The target is a cupin 2 conserved barrel domain-containing protein from Pseudomonadota, possibly one domain of a larger chain.

Target sequence: MSAAPGPHRFDDVRVILAPNGTATTKAITPNFYAELDGEFNNFEGHILVMAHSFSEDWGMWEMHPMGDEIVVLQEGDVDFVLWRDGAEAVLNIQEPGSYVVVPQGVWHTARPHKKTSMIFFTPGQGTRNEATPG

Starting minibinder: RFPNSEENVKNLIEFLKKRLRALLDKGDAKAIRKFFKGLSPTAYDILSEAGPELKVDSKSPAELIALARAVLKSLEEMEEEYERR

Modelled complex:
Amino acid sequence: MSAAPGPHRFDDVRVILAPNGTATTKAITPNFYAELDGEFNNFEGHILVMAHSFSEDWGMWEMHPMGDEIVVLQEGDVDFVLWRDGAEAVLNIQEPGSYVVVPQGVWHTARPHKKTSMIFFTPGQGTRNEATPG
Amino acid sequence: RFPNSEENVKNLIEFLKKRLRALLDKGDAKAIRKFFKGLSPTAYDILSEAGPELKVDSKSPAELIALARAVLKSLEEMEEEYERR
């Protein structure tokens, strides 16, 4: 399961954390997403660790029903927006290394003020994406 | 009922196709550029699996429309594959 410790770059290799804490590196391939369920027990209790960059408002909301998500700023300036109590709760993040914990079940989106790169620790089991928050 | 990851991917493909069709109907290249620059992590991965390179900063309006058409076609092909599983 585990490969060489590294160094690795998120541009090429992501990490899957098992419920028992075991870390598996997985190369980014065209079938990456389709392979996750079969290789990691339908992603039960697993965390996907990846980096993602964006420079415009996300066109949709995301929700992770099976765990909390951690989102860490690498670079940029972004309003990370949570849907709580029927309203938008805006969390501006602009200090590299700052992070947000998104509670399970909470719809969220991002609205950057400039090109932003973040690292996501995502409990991917059952993730949903919608045009509007739930 | 929560969709599994495959069902969420199918739903996301359908959503992305509808969004791209609407953008293409308007012919709004600026909106198309914003669409590709504002992808959530899951949406980015799905569109990257469709094949086309999504670096859009230097693309002309005509190139953006061509990219959106190519991505839409690839999403239609991906949807057919997922439906056959």
């Amino acid at each position: 399961m585990s490969a060489a410790p590294g160094p690795h770059r998120f541009d090429d290799v992501r990490v899957i954390l098992a419920p028992n804490g075991t870390a598996t590196t997985k190369a980014i391939t065209p079938n990456f997403y389709a392979e996750l369920d079969g290789e990691f027990n339908n992603f039960e209790g697993h965390i996907l660790v990846m980096a993602h960059s964006f420079s415009e408002d996300w066109g949709m909301w995301e929700m992770h029903p099976m765990g909390d998500e951690i989102v860490v700023l690498q670079e940029g300036d972004v309003d990370f927006v949570l849907w709580r109590d029927g309203a938008e709760a805006v969390l501006n993040i602009q200090e590299p290394g700052s992070y947000v914990v998104v509670p399970q079940g909470v719809w969220h989106t991002a609205r950057p003020h400039k090109k932003t790169s973040m690292i996501f620790f995502t409990p991917g089991q059952g993730t949903r994406n919608e045009a509007t928050p739930g | 009922r929560f969709p599994n990851s495959e069902e969420n991917v199918k739903n996301l493909i359908e959503f992305l196709k509808k969004r791209l069709r609407a953008l293409l109907d308007k012919g709004d290249a600026k909106a198309i550029r914003k669409f590709f620059k504002g992808l959530s992590p899951t949406a980015y991965d799905i569109l990257s699996e469709a094949g086309p390179e999504l670096k859009v900063d230097s693309k002309s309006p005509a190139e953006l429309i061509a990219l959106a058409r190519a991505v839409l076609k690839s999403l239609e092909e991906m949807e057919e594959e997922y439906e056959r599983r």

The site spans the target's strand residues H52 and E62, the loop from S55 to M60, the stretch from G124 to A131, and helix residue Y33. Nothing here is measured in a lab: the structures are modelled, and each effect is judged from a computed assessment of the interface. Each trial is compared with the parent, the best design up to that point. Substitutions are always in the binder.

What does F2->Y/G38->Q do to the starting design? The predicted effect is negative. Y2 keeps the contact with target P65 and adds M66. Loop residue Q38 retains glycine's backbone hydrogen bond to target G59 and reaches D57 and W58. However, binder K37 loses its backbone bonds to target S55 and E56, which may outweigh the additions.

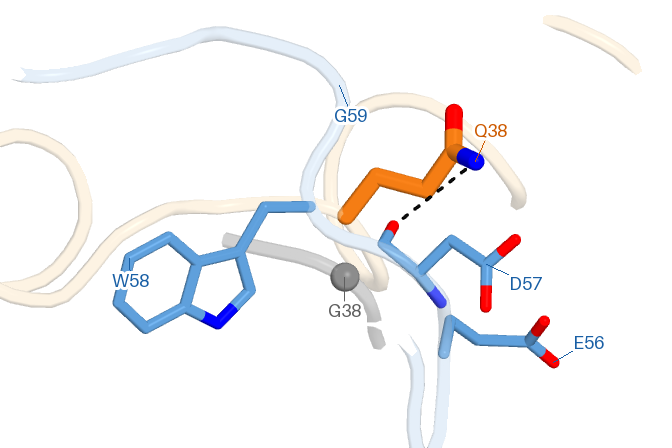
G38->Q beside target E56, D57, W58 and G59, with the old side chain gray, the new one orange and target residues blue. The close-ups each come from a single predicted structure, whose polar contacts are dashed; only those that persist from model to model count as bonds in the text.

How does E6->K/L39->F/S40->I fare? It ranks far lower, and the model cannot place the binder reliably. In the parent, E6 only grazes target D37, L39's backbone bonds to target H52, and S40 bonds to target E62. Isoleucine cannot make that side-chain hydrogen bond, a plausible cost, though this trial does not separate the substitutions.

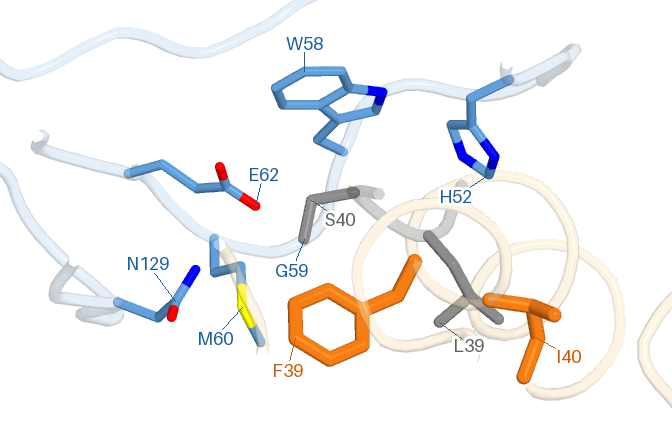
S40->I and L39->F, laid onto the parent's pose, near target H52, W58, M60 and E62.

What comes of L12->Y/F15->V/K34->Y? These are predicted to diminish binding sharply, and no dependable pose emerges. In the parent's first helix, L12 meets target N129 and F15 meets M60 and A131, while K34 in the second helix rests against target E56. Enlarging one helix residue and shrinking its neighbor may spoil the fit.

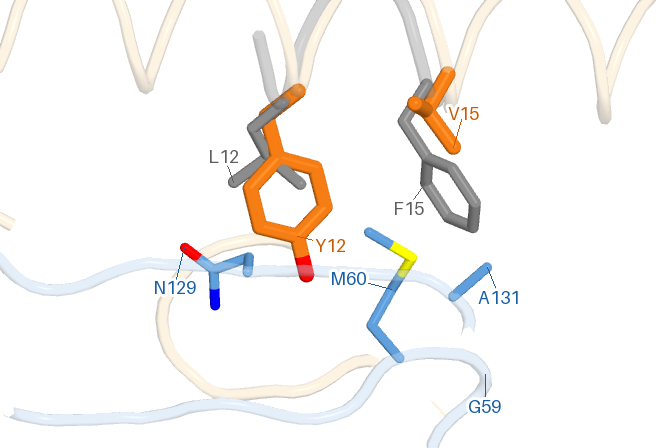
L12->Y and F15->V with target G59, M60, N129 and A131.

And G38->Q on its own? The predicted effect is strongly negative, with no trustworthy placement. G38 bonds backbone to backbone with target G59, and this close approach may need glycine's small size and flexibility. The contacts do not explain why the drop is milder alongside F2->Y.

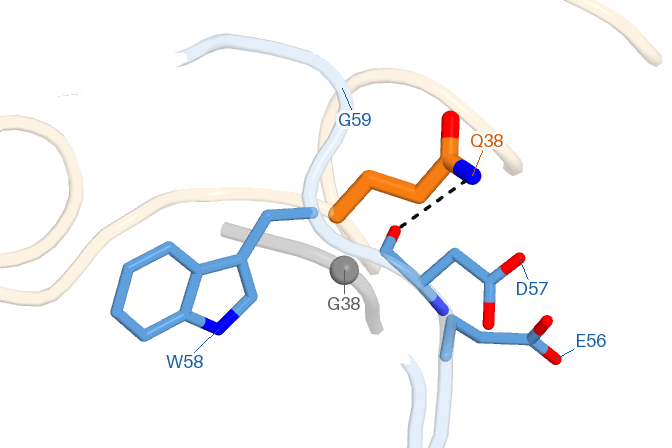
G38->Q next to target E56, D57, W58 and G59.

Where does F15->Y/S40->G/Y44->E land? It ranks far lower, and the pose shifts. Y15 keeps its contacts and gains a hydrogen bond to target G59's backbone, while binder R19 loses its own. E44, in the third helix, stays against target H52 and bonds to it. G40 gives up the bond to target E62, so the new bonds may be poor compensation.

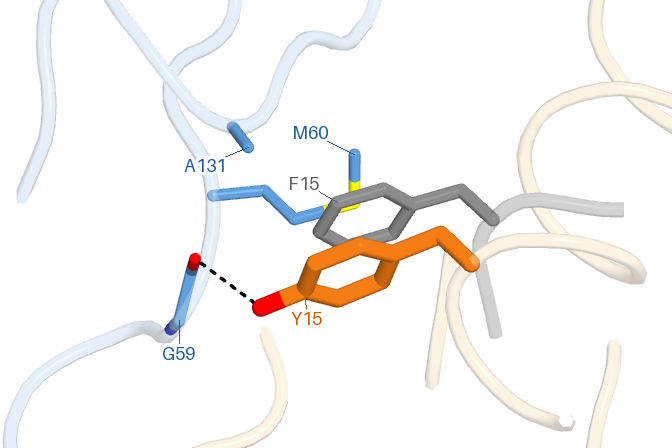
F15->Y with target G59, M60 and A131.

What happens with E6->Q/L12->A/R19->P? Together they are predicted to diminish binding. Q6 loses a marginal contact, A12 scarcely reaches target N129, and P19 drops arginine's bond to target G59. Proline also tends to disrupt helices, so the first helix may suffer in both shape and contact.

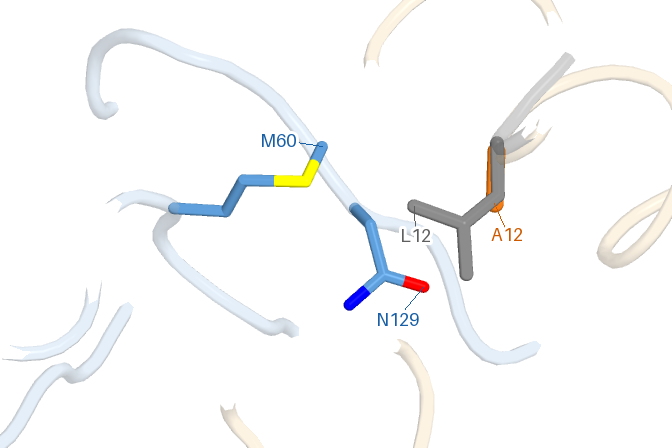
L12->A near target M60 and N129.

What is the effect of P3->G/S48->H? The design ranks higher and becomes the parent. P3, in the opening loop, lay against target R128, whereas G3 lightly brushes several target residues, including F43 and G124 to G126. Position 48 makes no lasting contact before or after. A more flexible loop may settle better, but neither substitution is tested alone.

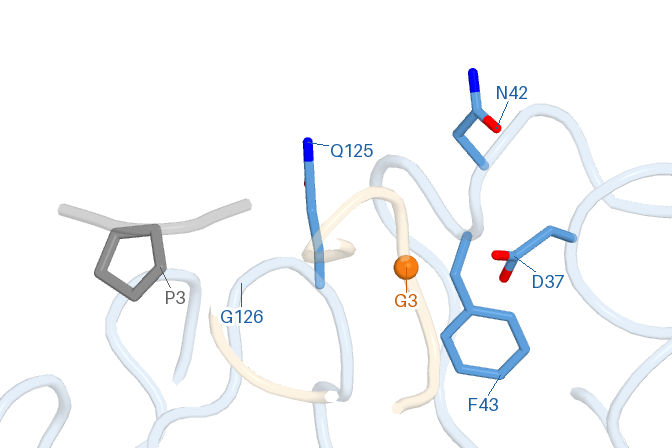
P3->G, with the old binder laid onto the new pose, near target D37, N42, F43, Q125 and G126.

Does S40->N change the ranking? It stays about level, so the parent is kept. Asparagine preserves serine's contact with target W58 and its bond to E62, and adds a bond to N129. Either small polar side chain appears to suit this spot.

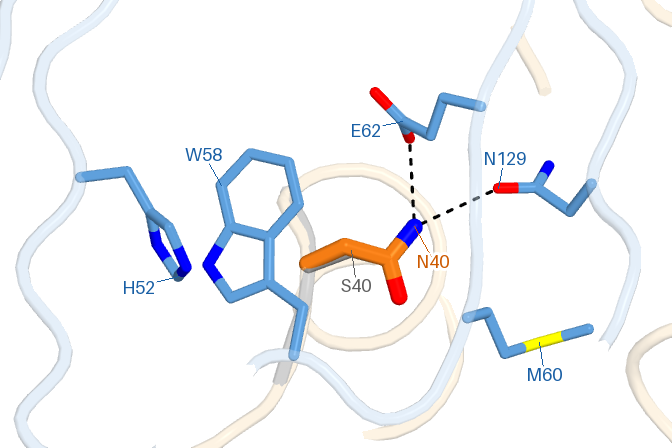
S40->N among target H52, W58, M60, E62 and N129.

What about N4->L/K34->L? The predicted effect is strongly negative. Loop residue L4 loses asparagine's contact with target N42. L34 still touches target E56 but lacks lysine's complementary charge, and binder L12 leaves target M60. These modest changes do not clearly account for so large a drop.

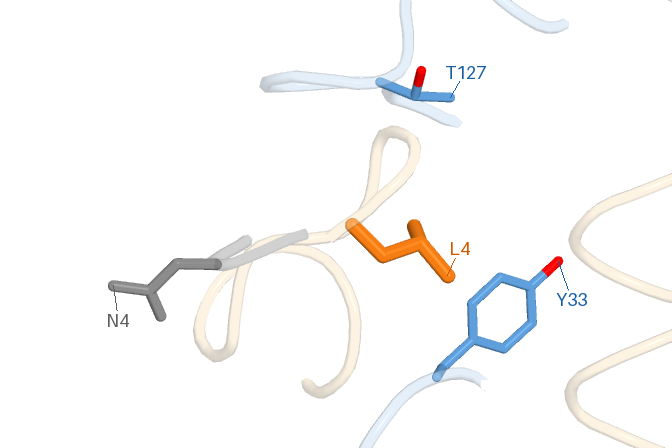
N4->L, with the old binder laid onto the new pose, near target Y33 and T127.

How does K37->N compare? The predicted effect is neutral, and the parent stays. At the end of the second helix, N37 keeps the backbone bonds to target S55 and E56. Those need no particular side chain, which probably explains the tolerance.

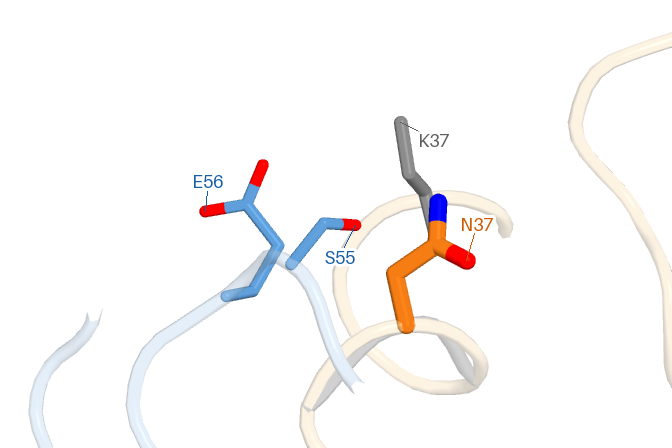
K37->N beside target S55 and E56.

What follows from N8->Y/T42->K? The pair is predicted to diminish binding greatly. N8 hydrogen-bonds to the backbone of target T127 and N129, while Y8 merely leans against T127 and R128. T42, early in the third helix, bonds to target E62 through both backbone and side chain. K42 loses these bonds, despite a charge that might suit glutamate, and meets target Y33 instead. Both replacements may be too large for the original bonding geometry.

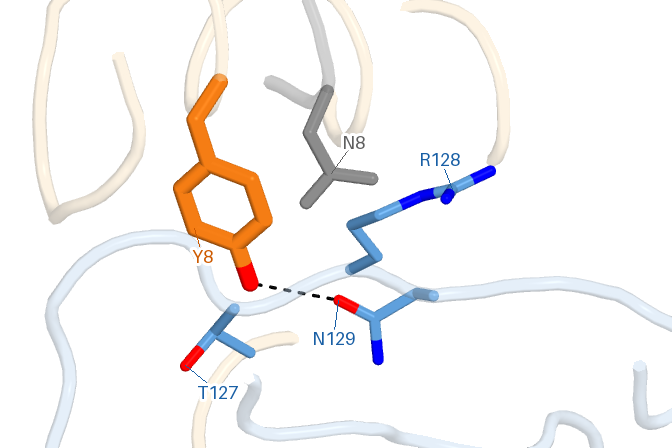
N8->Y with target T127, R128 and N129.

How does F15->M/K37->N/S40->N turn out? It ranks higher and is carried forward as the parent. M15 stays on target M60 and trades A131 for E130, while binder L16 and R19 also come against M60. N37 and N40 keep the bonds they show individually. Since each is neutral alone, flexible methionine may be letting the helix settle closer, although the gain could depend on the combination.

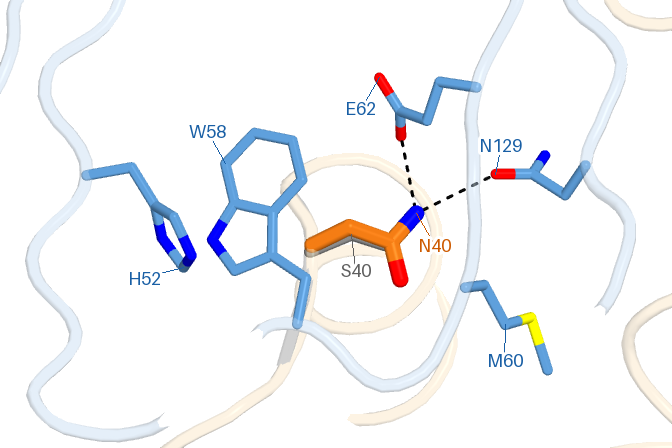
S40->N surrounded by target H52, W58, M60, E62 and N129.

What does K34->E do? The ranking is essentially unchanged, and it is not kept. E34 still touches target E56, now placing like charges together. This suggests that a positive charge at position 34 matters little.

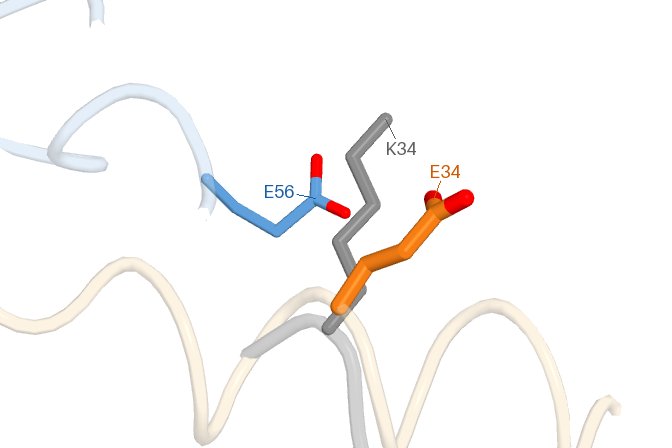
K34->E next to target E56.

And T42->S? It is predicted to boost binding, giving a new parent. Serine keeps threonine's hydrogen bonding to target E62. Position 42 no longer touches target N129, and binder M15 now does. Removing the methyl group may relieve crowding while preserving the useful hydroxyl.

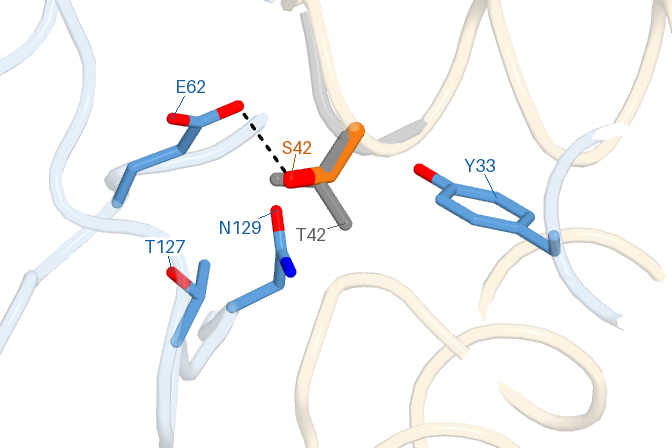
T42->S with target Y33, E62, T127 and N129.

What results from N11->E/L12->N? This design ranks lower. E11 loses asparagine's bond to target N129's backbone and puts a negative charge near target E130. Polar N12 keeps leucine's contact with target N129 but leaves M60, as does binder R19. Charge repulsion and poorer hydrophobic contact could both contribute.

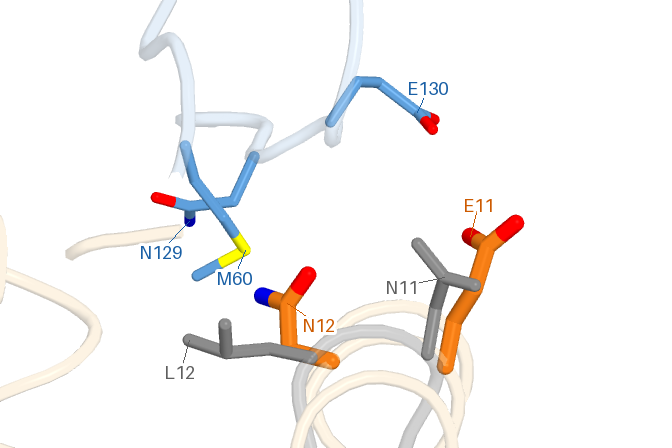
L12->N and N11->E near target M60, N129 and E130.

How does R1->F/E49->R perform? It ranks about the same and is not adopted. F1 rests against target Y33, which arginine only skimmed. R49, in the third helix, loosens glutamate's contact with target P30 and Y33. The changes may cancel, or neither may matter much.

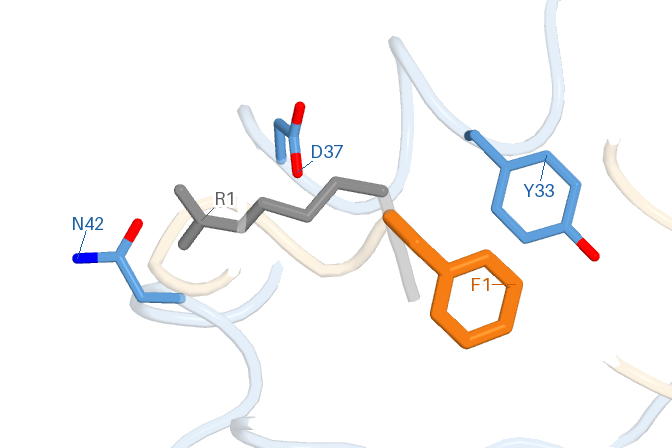
R1->F near target Y33, D37 and N42.

Which design is best overall? It carries P3->G/F15->M/K37->N/S40->N/T42->S/S48->H and ranks far higher than the start, with a confidently predicted interface.

Final sequence: RFGNSEENVKNLIEMLKKRLRALLDKGDAKAIRKFFNGLNPSAYDILHEAGPELKVDSKSPAELIALARAVLKSLEEMEEEYERR

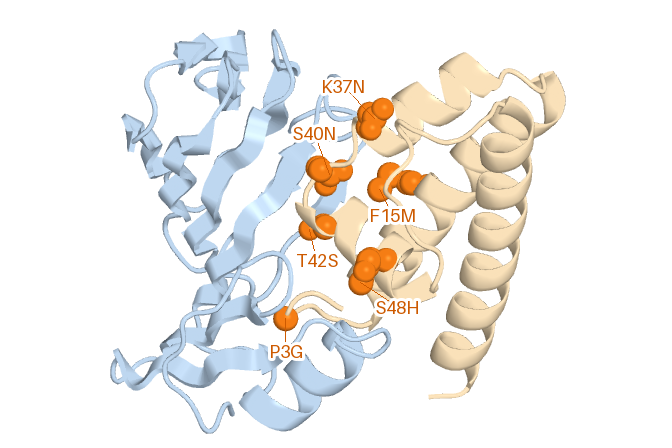
The whole final complex, with the target pale blue, the binder pale orange and side chains that differ from the start as orange spheres.

What does this target want from a binder? The predictions favor a close backbone fit along the target's S55 to G59 loop, with glycine at binder position 38 and more freedom at 34 and 37. Target E62 is best met by small hydrogen-bonding side chains: serine or asparagine at 40, and serine at 42. Binder P41, against target M50, H52, W58 and F120, and D45, in a salt bridge with target R14, also carry the modelled interface, though neither is varied.

Along the first helix, the favored design sets L12, M15 and L16 against target M60, with N8, N11 and R19 bonding to the target's backbone. The predictions argue against glutamine at 38. More tentatively, because the evidence comes from combined substitutions, they disfavor bulky residues at 8 and 42, losing the polar group at 40, replacing leucine at 12, proline at 19, and a negative charge facing target E130.